The surface this nanobody covered was mostly helical, a patch of hydrophobic side chains bordered by lysines and glutamates, on a winged helix-turn-helix transcriptional regulator from a Candidatus Woesearchaeota archaeon. All structures and binding effects here were inferred by computation, not observed.

Target sequence: MIHEIFTKKNIEILMFLSKESVHIRDIADILHISPGKVHSAVQLFKKYKLVTERKKKNLKIIELNNNSLLWKKIKQLLEMEVKK

Starting nanobody: QVQLVESGGGLVQAGGSLRLSCAVSGRTLRIGGMGWFRQAPGKEREFVATIDVYLDKTLYADSVKGRFTISRDTAKNMVFLQMNSLKIEDTALYYCAVAYLDVSKDYTRPENYDYWGQGTQVTVSS

Backbone model:
């Protein structure tokens, strides 16, 4: 379900991926999130076409699709919370 | 480790302009907030301006809005503060700071910043 995207960790992964293309293991190390949770998040994001996965030299590279309409709407919602 | 070095401070007449620079080096991959703060003698450190890196959004203190502009050069890991129409009350030690990505952080608060520069003095004379 789409609401599962809206956890703190899932949103932080998406925000990080909006600026960085990295190996899935690097996501876990950089953001201090368990590899199992990162794997589950990435599968969820792939379901909603927020990210793509490429394999290069036995490594999985995860890229966020910054042109995704869903990501653009998520970003707009996050921007509303920054205003004070 | 992240290191921050400010430059560009100095003495300037009221109505004048200065541009502050902050060179950011070290492990920068998960920096989510980049900001400028200032402290006048006998006062608490106060928020001036910040960039939310992943939302590409800037915020300003009301006292500087319209006069100051925060910007960055991502390729060079530089943060800038363009200060125009300077007033005597802008006199302070100016610090740059960076915070790790955390969606629960309010990047206008100095306690949410993880690394700080040593500061650069800005003195505005009449």
């Amino acid at each position: 379900m789409i609401h599962e995207i809206f956890t703190k960790k899932n949103i932080e992964i998406l925000m990080f991926l909006s600026k960085e293309s990295v190996h899935i293991r690097d996501i876990a190390d950089i953001l201090h999130i368990s590899p199992g949770k990162v794997h589950s998040a990435v599968q969820l994001f792939k379901k909603y076409k927020l990210v793509t996965e490429r394999k290069k030299k036995n490594l999985k590279i995860i890229e966020l699709n910054n042109n995704s309409l869903l990501w653009k709407k998520i970003k707009q919602l996050l921007e509303m919370e920054v205003k004070k | 480790q992240v290191q921050l070095v400010e430059s560009g401070g100095g003495l300037v007449q009221a109505g004048g302009s200065l541009r502050l620079s902050c060179a950011v080096s070290g492990r920068t991959l998960r920096i989510g907030g980049m900001g400028w703060f200032r402290q006048a003698p006998g006062k608490e450190r106060e928020f001036v301006a910040t960039i939310d890196v992943y939302l590409d959004k800037t915020l300003y203190a009301d006292s500087v809005k319209g006069r100051f502009t925060i910007s960055r050069d991502t390729a060079k890991n530089m943060v800038f503060l363009q200060m125009n129409s300077l007033k005597i009350e802008d006199t302070a030690l100016y610090y740059c700071a960076v915070a790790y990505l955390d969606v629960s952080k309010d990047y206008t608060r100095p306690e949410n910043y993880d690394y700080w520069g040593q500061g650069t003095q800005v003195t505005v004379s009449s």

Numbering runs sequentially along each chain, without an antibody scheme. At the start, the binder's Y54 and L55 in CDR2 and L101 and V103 in CDR3 surrounded the target's M15. Binder D56 formed salt bridges with target K19 and K75, binder D102 formed one with K8, and CDR1 reached target I30 and H32. Each trial mutated the incumbent, the best design up to that point.

In trial 1, the call on L101->K was that predicted binding weakened greatly relative to the incumbent. The CDR3 leucine had rested against the target's E12 and M15, and the lysine variant could not be placed reliably. A positive charge might have suited E12, but it presumably cost too much beside the methionine.

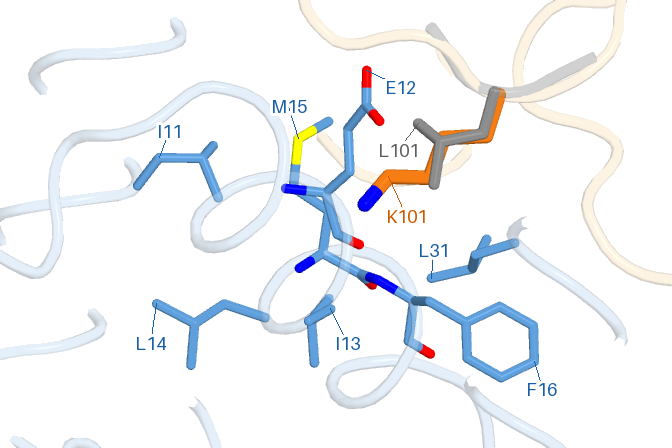
L101->K overlaid on the earlier pose near target E12, M15 and F16, with the old side chain gray, the new one orange and target residues blue. Throughout, dashed lines are the polar contacts of just the one model drawn; the text goes by what most predictions agree on, which may be fewer bonds.

Basically, Y54->Q + L59->I in trial 2 pushed predicted binding far downward. Binder Y54 had lain against the target's M15, F16 and K19, whereas L59, also in CDR2, had no steady partner. No dependable pose emerged. The lost ring was the likelier cause, though the mutations were not separated.

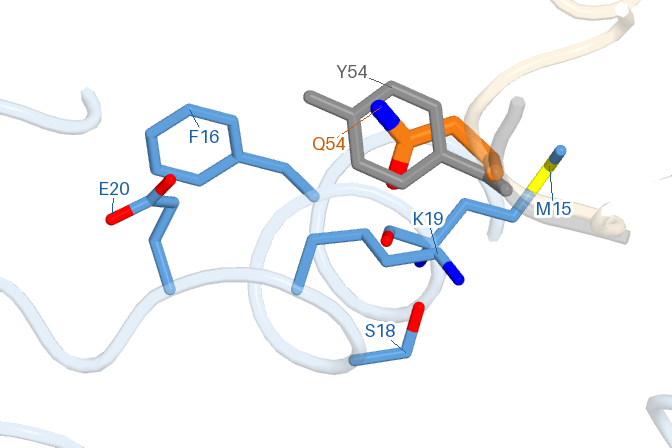
Y54->Q beside target M15, F16 and K19.

Y54->N + D106->S, trial 3, made predicted binding much weaker, and the binder's placement was again uncertain. D106 in CDR3 had only grazed the target's K84. Asparagine is short and polar, and probably could not cover the methionine and phenylalanine as tyrosine had.

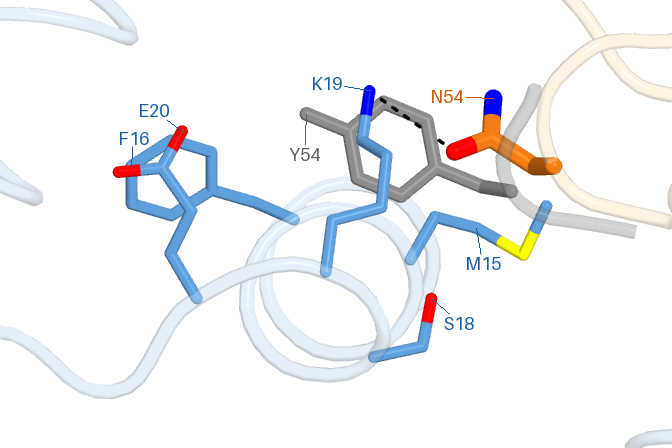
Y54->N among target M15, F16 and K19.

With Y54->Q + L59->V in trial 4, the binder was expected to bind far worse. Changing the companion mutation did not restore a credible pose. The common thread in these paired mutations was removal of the tyrosine, which suggested that its broad aromatic face mattered.

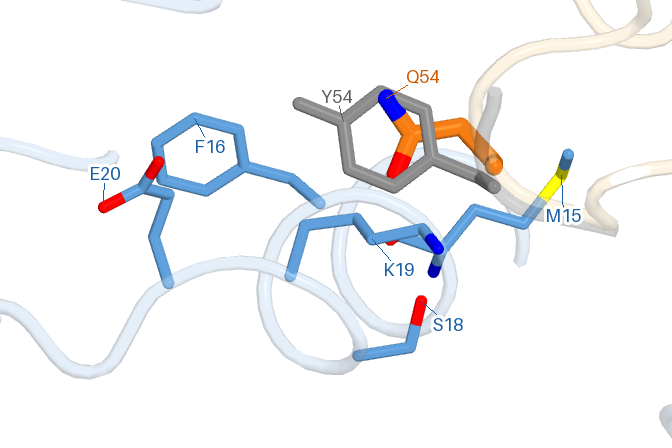
Y54->Q with target M15, F16, S18 and K19.

For R30->N in trial 5, predicted binding improved, and the variant became the incumbent. The CDR1 arginine had leaned on target I30 and hydrogen bonded to both its backbone and H32. Asparagine kept the I30 interactions and gave up H32, while binder K57 lost a hydrogen bond to the backbone of target E79. These losses did not explain the gain, although a shorter side chain may be cheaper to immobilize.

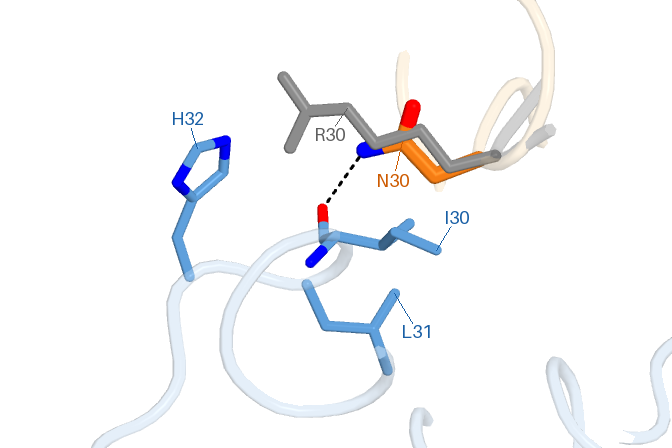
R30->N next to target I30, L31 and H32.

K57->V in trial 6 drove modelled binding sharply down. This CDR2 lysine had lain along the target's E79 and V82, and the valine variant found no convincing pose. The mutation removed both reach and a positive charge near a glutamate, but without a pose the cause remained open.

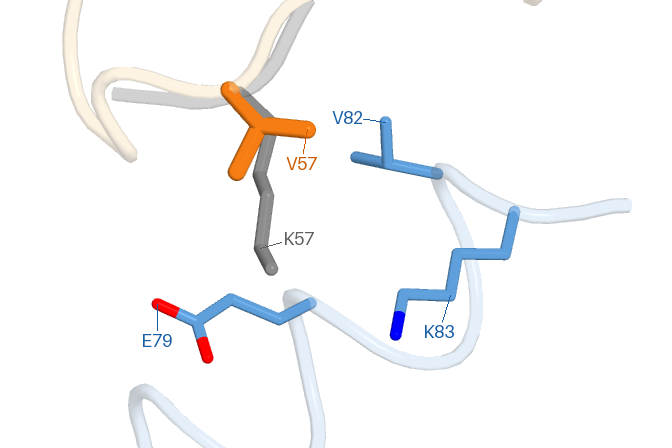
K57->V overlaid on the earlier pose by target E79, V82 and K83.

Trial 7, K57->V + V103->I, made predicted binding far weaker and also left the complex ill defined. Binder V103 had contacted target K8, E12 and M15, with a backbone hydrogen bond to E12. Since K57->V alone had already done this much damage, little could be concluded about isoleucine.

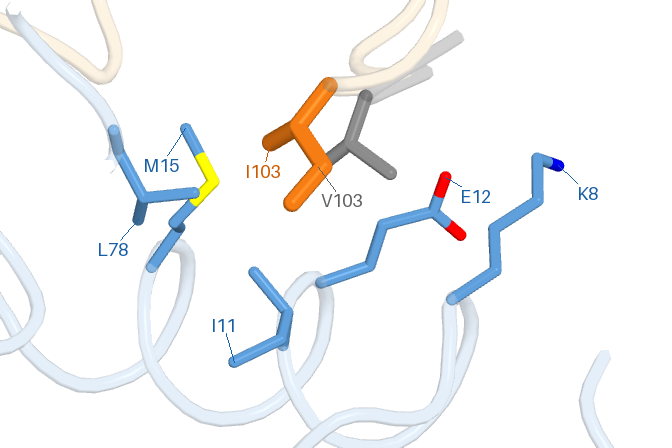
V103->I overlaid on the earlier pose near target K8, I11, E12 and M15.

Given N30->F + Y54->E in trial 8, the binder was predicted to hold the target much less well, and it had no reliable placement. Phenylalanine could not provide the side-chain hydrogen bonding of asparagine at target I30, and glutamate put a charge where the tyrosine had covered M15 and F16. Either could have been responsible.

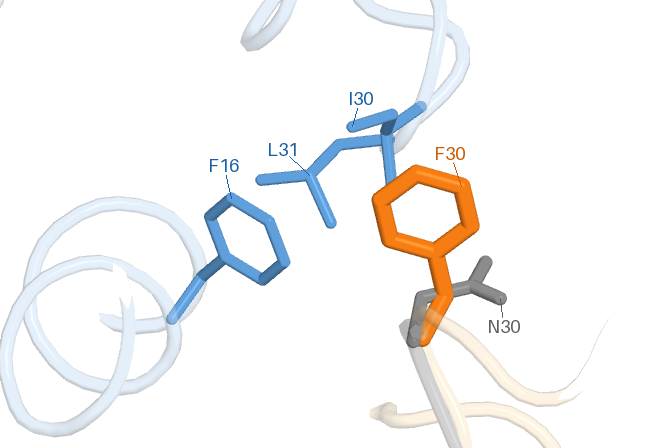
N30->F overlaid on the earlier pose by target F16, I30 and L31.

The call on N30->G + D106->K in trial 9 was improved predicted binding, and both mutations were carried forward. Glycine surrendered the hydrogen bond and only brushed target F16 and I30, but the neighboring binder L29 gained contact with E20. K106 settled against target K84, where the aspartate had made no steady contact. Glycine may have let CDR1 seat differently, though neither mutation could be credited alone.

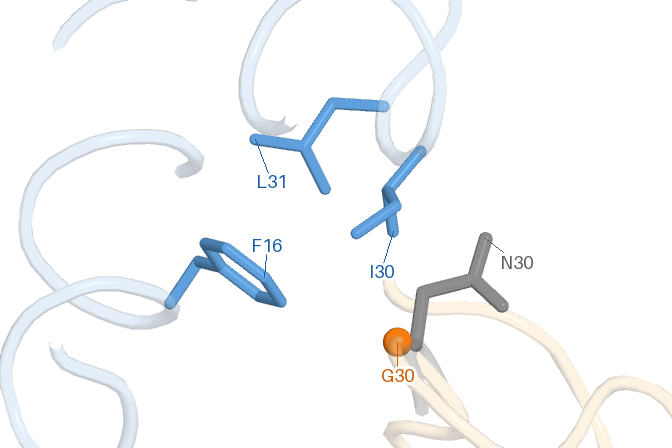
N30->G beside target F16, I30 and L31.

R27->L + L55->V in trial 10 sent computed binding steeply downward, leaving no trustworthy pose. R27 in CDR1 had only skimmed target D29 and H32, while L55 sat against M15, L78 and E79. A shorter, beta-branched valine may have fallen short of that surface, but losing the arginine's charge could also have contributed.

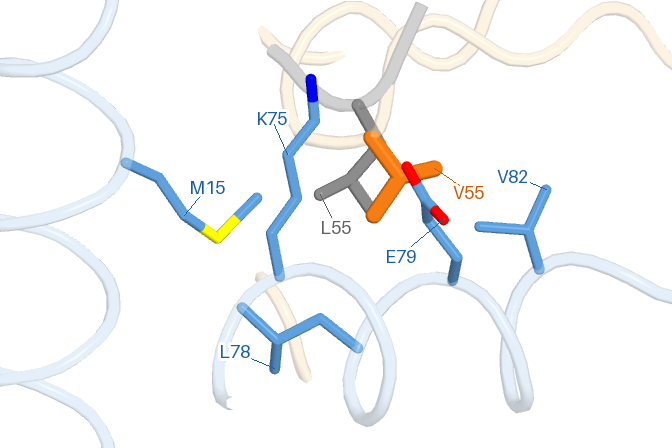
L55->V overlaid on the earlier pose among target M15, L78, E79 and V82.

G30->A + T108->I, trial 11, made essentially no difference to predicted binding, so the incumbent stayed. The alanine methyl made firmer contact with target F16. Meanwhile, isoleucine in CDR3 lost the threonine's contact with target K84, and binder L29 left E20. The gain and the losses may have cancelled.

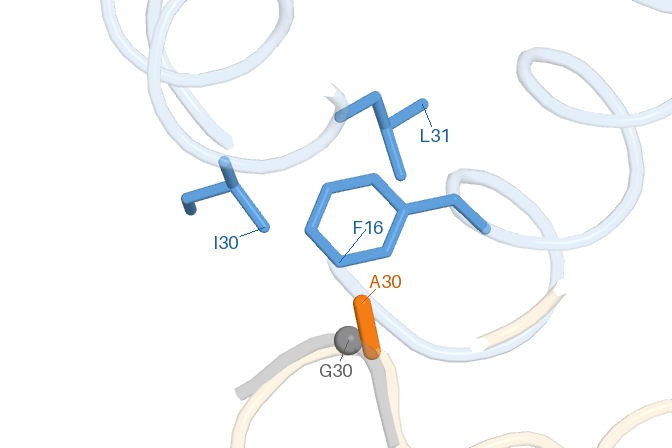
G30->A near target F16, I30 and L31.

With L101->V + S104->L in trial 12, the binder was expected to bind far worse. L101 had been in firm contact with target E12, M15 and F16, whereas valine only just reached E12, M15 and L31. Leucine at 104 met target K8 as serine had, and binder V103 picked up I11. The clearest loss was at 101, suggesting that hydrophobicity without leucine's length was not enough.

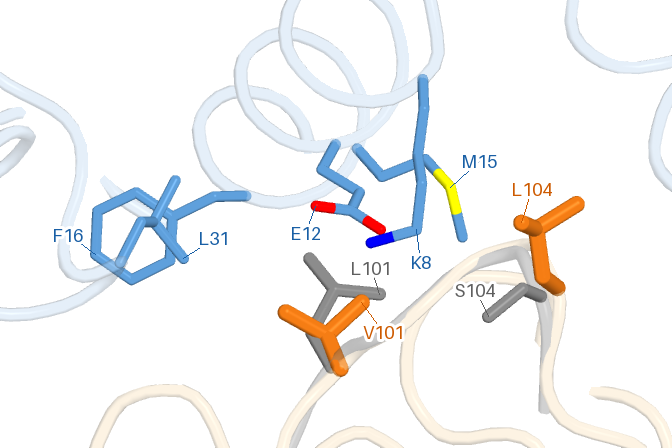
L101->V + S104->L with target K8, E12, M15, F16 and L31.

For G30->N + L55->M in trial 13, predicted binding weakened relative to the incumbent. Asparagine recovered its hydrogen bond to the backbone of target I30. Methionine kept the leucine's partners and added target V82, which binder D52 also reached, but binder L29 lost E20. More contact did not mean a better design, perhaps because CDR1 had shifted or because methionine is more flexible.

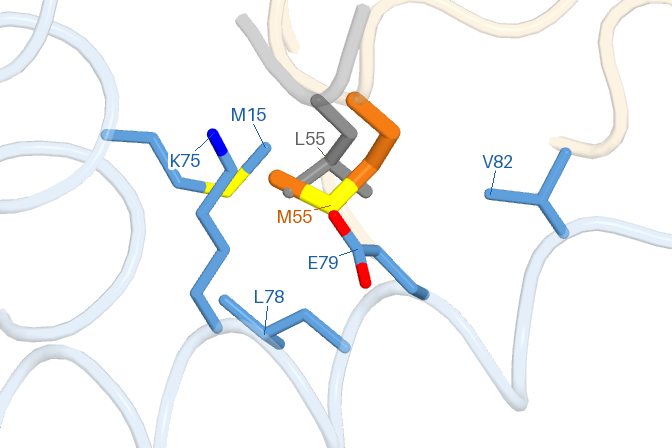
L55->M among target M15, L78, E79 and V82.

K57->V in trial 14 pushed predicted binding far downward. The lysine's contacts with target E79 and V82 once more gave way to an uncertain pose, so the glycine at 30 and lysine at 106 had not made this mutation tolerable.

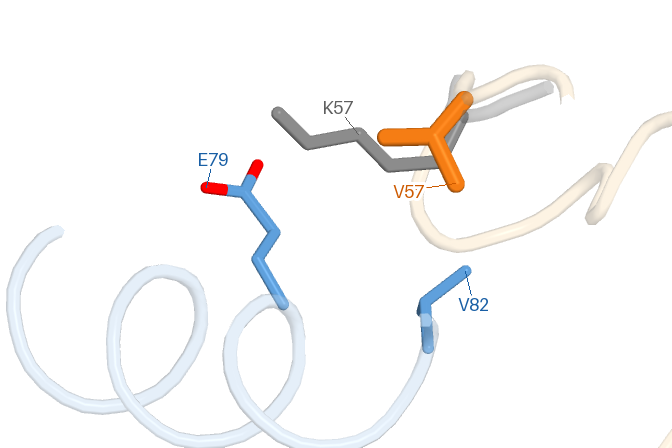
K57->V overlaid on the earlier pose next to target E79 and V82.

K57->V + A99->G, trial 15, made predicted binding stronger, and the pair entered the incumbent. Valine kept target E79 and V82 and added K83. Binder V53 gained a backbone hydrogen bond to target K19, although framework R72 came close to that same positive charge. Position 99, in CDR3, had no steady target contact before or after, yet A99->G was the only difference from the preceding trial. It presumably acted indirectly, perhaps by letting the loops adjust. It was not tested without the valine.

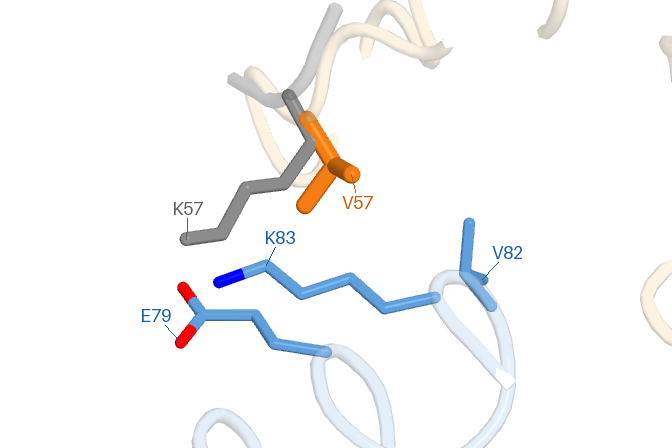
K57->V against target E79, V82 and K83.

Carrying G30->D in trial 16, the binder was predicted to bind much worse and could not be positioned with any certainty. Glycine had sat lightly by target F16 and I30. A carboxylate there would probably shed water with little compensation, and unlike asparagine it could not donate a hydrogen bond to a backbone carbonyl.

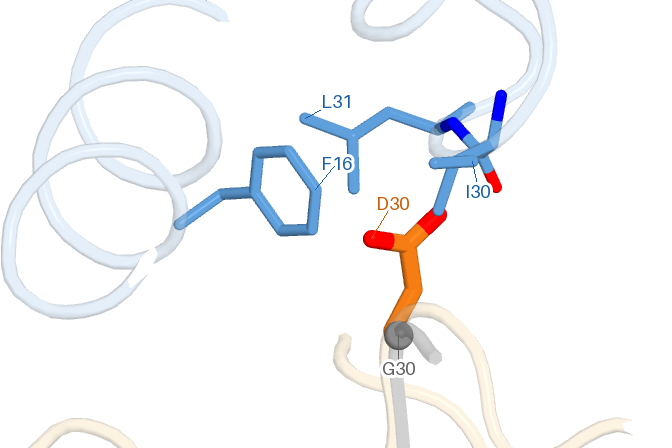
G30->D overlaid on the earlier pose near target F16, I30 and L31.

The call on G30->K in trial 17 was weakened predicted binding. Lysine lay against target I30 and hydrogen bonded to H32, much as the original arginine had, and binder L59 reached K83. However, binder L29 lost E20 and V53 lost its backbone bond to K19. The long side chain seemed to gain local contacts at the expense of the fit elsewhere.

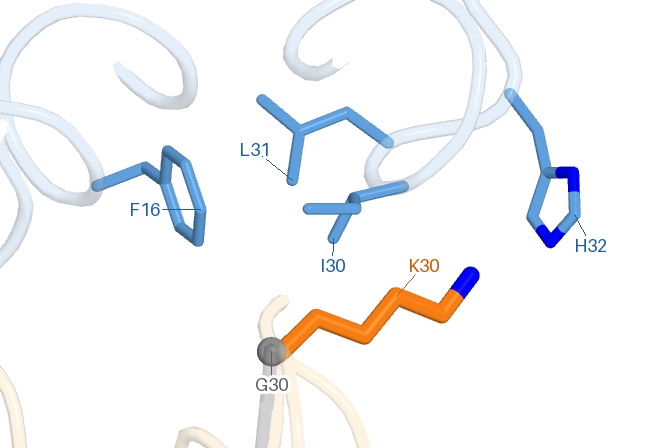
G30->K with target F16, I30, L31 and H32.

G30->V + D102->Y in trial 18 moved computed binding a long way down. Valine engaged target F16, I30 and L31, and binder L59 met K83, but L29 lost both E20 and I30, and the V53 bond to K19 disappeared. Tyrosine removed the aspartate's possible repulsion with target E12, which it scarcely reached, but also gave up the salt bridge to K8. Both mutations plausibly contributed.

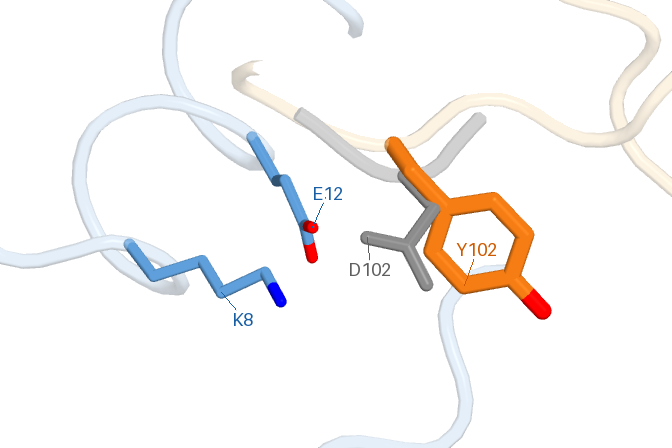
D102->Y beside target K8 and E12.

The best design overall came from trial 15 and carried R30->G, K57->V, A99->G and D106->K. It had a confidently modelled interface and was predicted to bind far better than the start.

Final nanobody: QVQLVESGGGLVQAGGSLRLSCAVSGRTLGIGGMGWFRQAPGKEREFVATIDVYLDVTLYADSVKGRFTISRDTAKNMVFLQMNSLKIEDTALYYCAVGYLDVSKKYTRPENYDYWGQGTQVTVSS

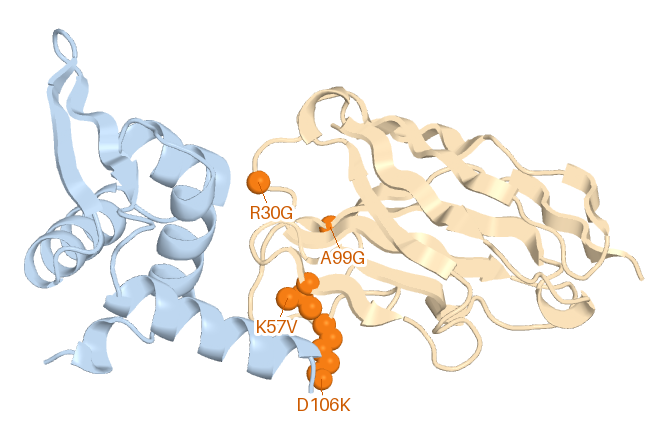
The final complex, with the target pale blue, the binder pale orange and side chains that differ from the start as orange spheres.

What the predictions favored was a hydrophobic cover over the target's M15 and its neighbors: an aromatic Y54 against F16 and K19, L55 toward L78 and V82, a full-length L101, and V103 with its backbone bonded to E12. At the rim, the best design kept the acidic D56 and D102 paired with target K19 and K8, though neither was tested alone. In CDR1, the predictions favored glycine at binder position 30, with L29 lying against target F16, E20 and I30; alanine held level in the one pairing tried. Valine at 57, facing target E79, V82 and K83, was favored only together with glycine at 99. The changes to avoid were charge at 101 or 30 and, on the evidence of paired mutations, polar replacements for Y54 or shorter side chains at 55 and 101. Extra contacts at position 30 were no advantage when L29 lost its own.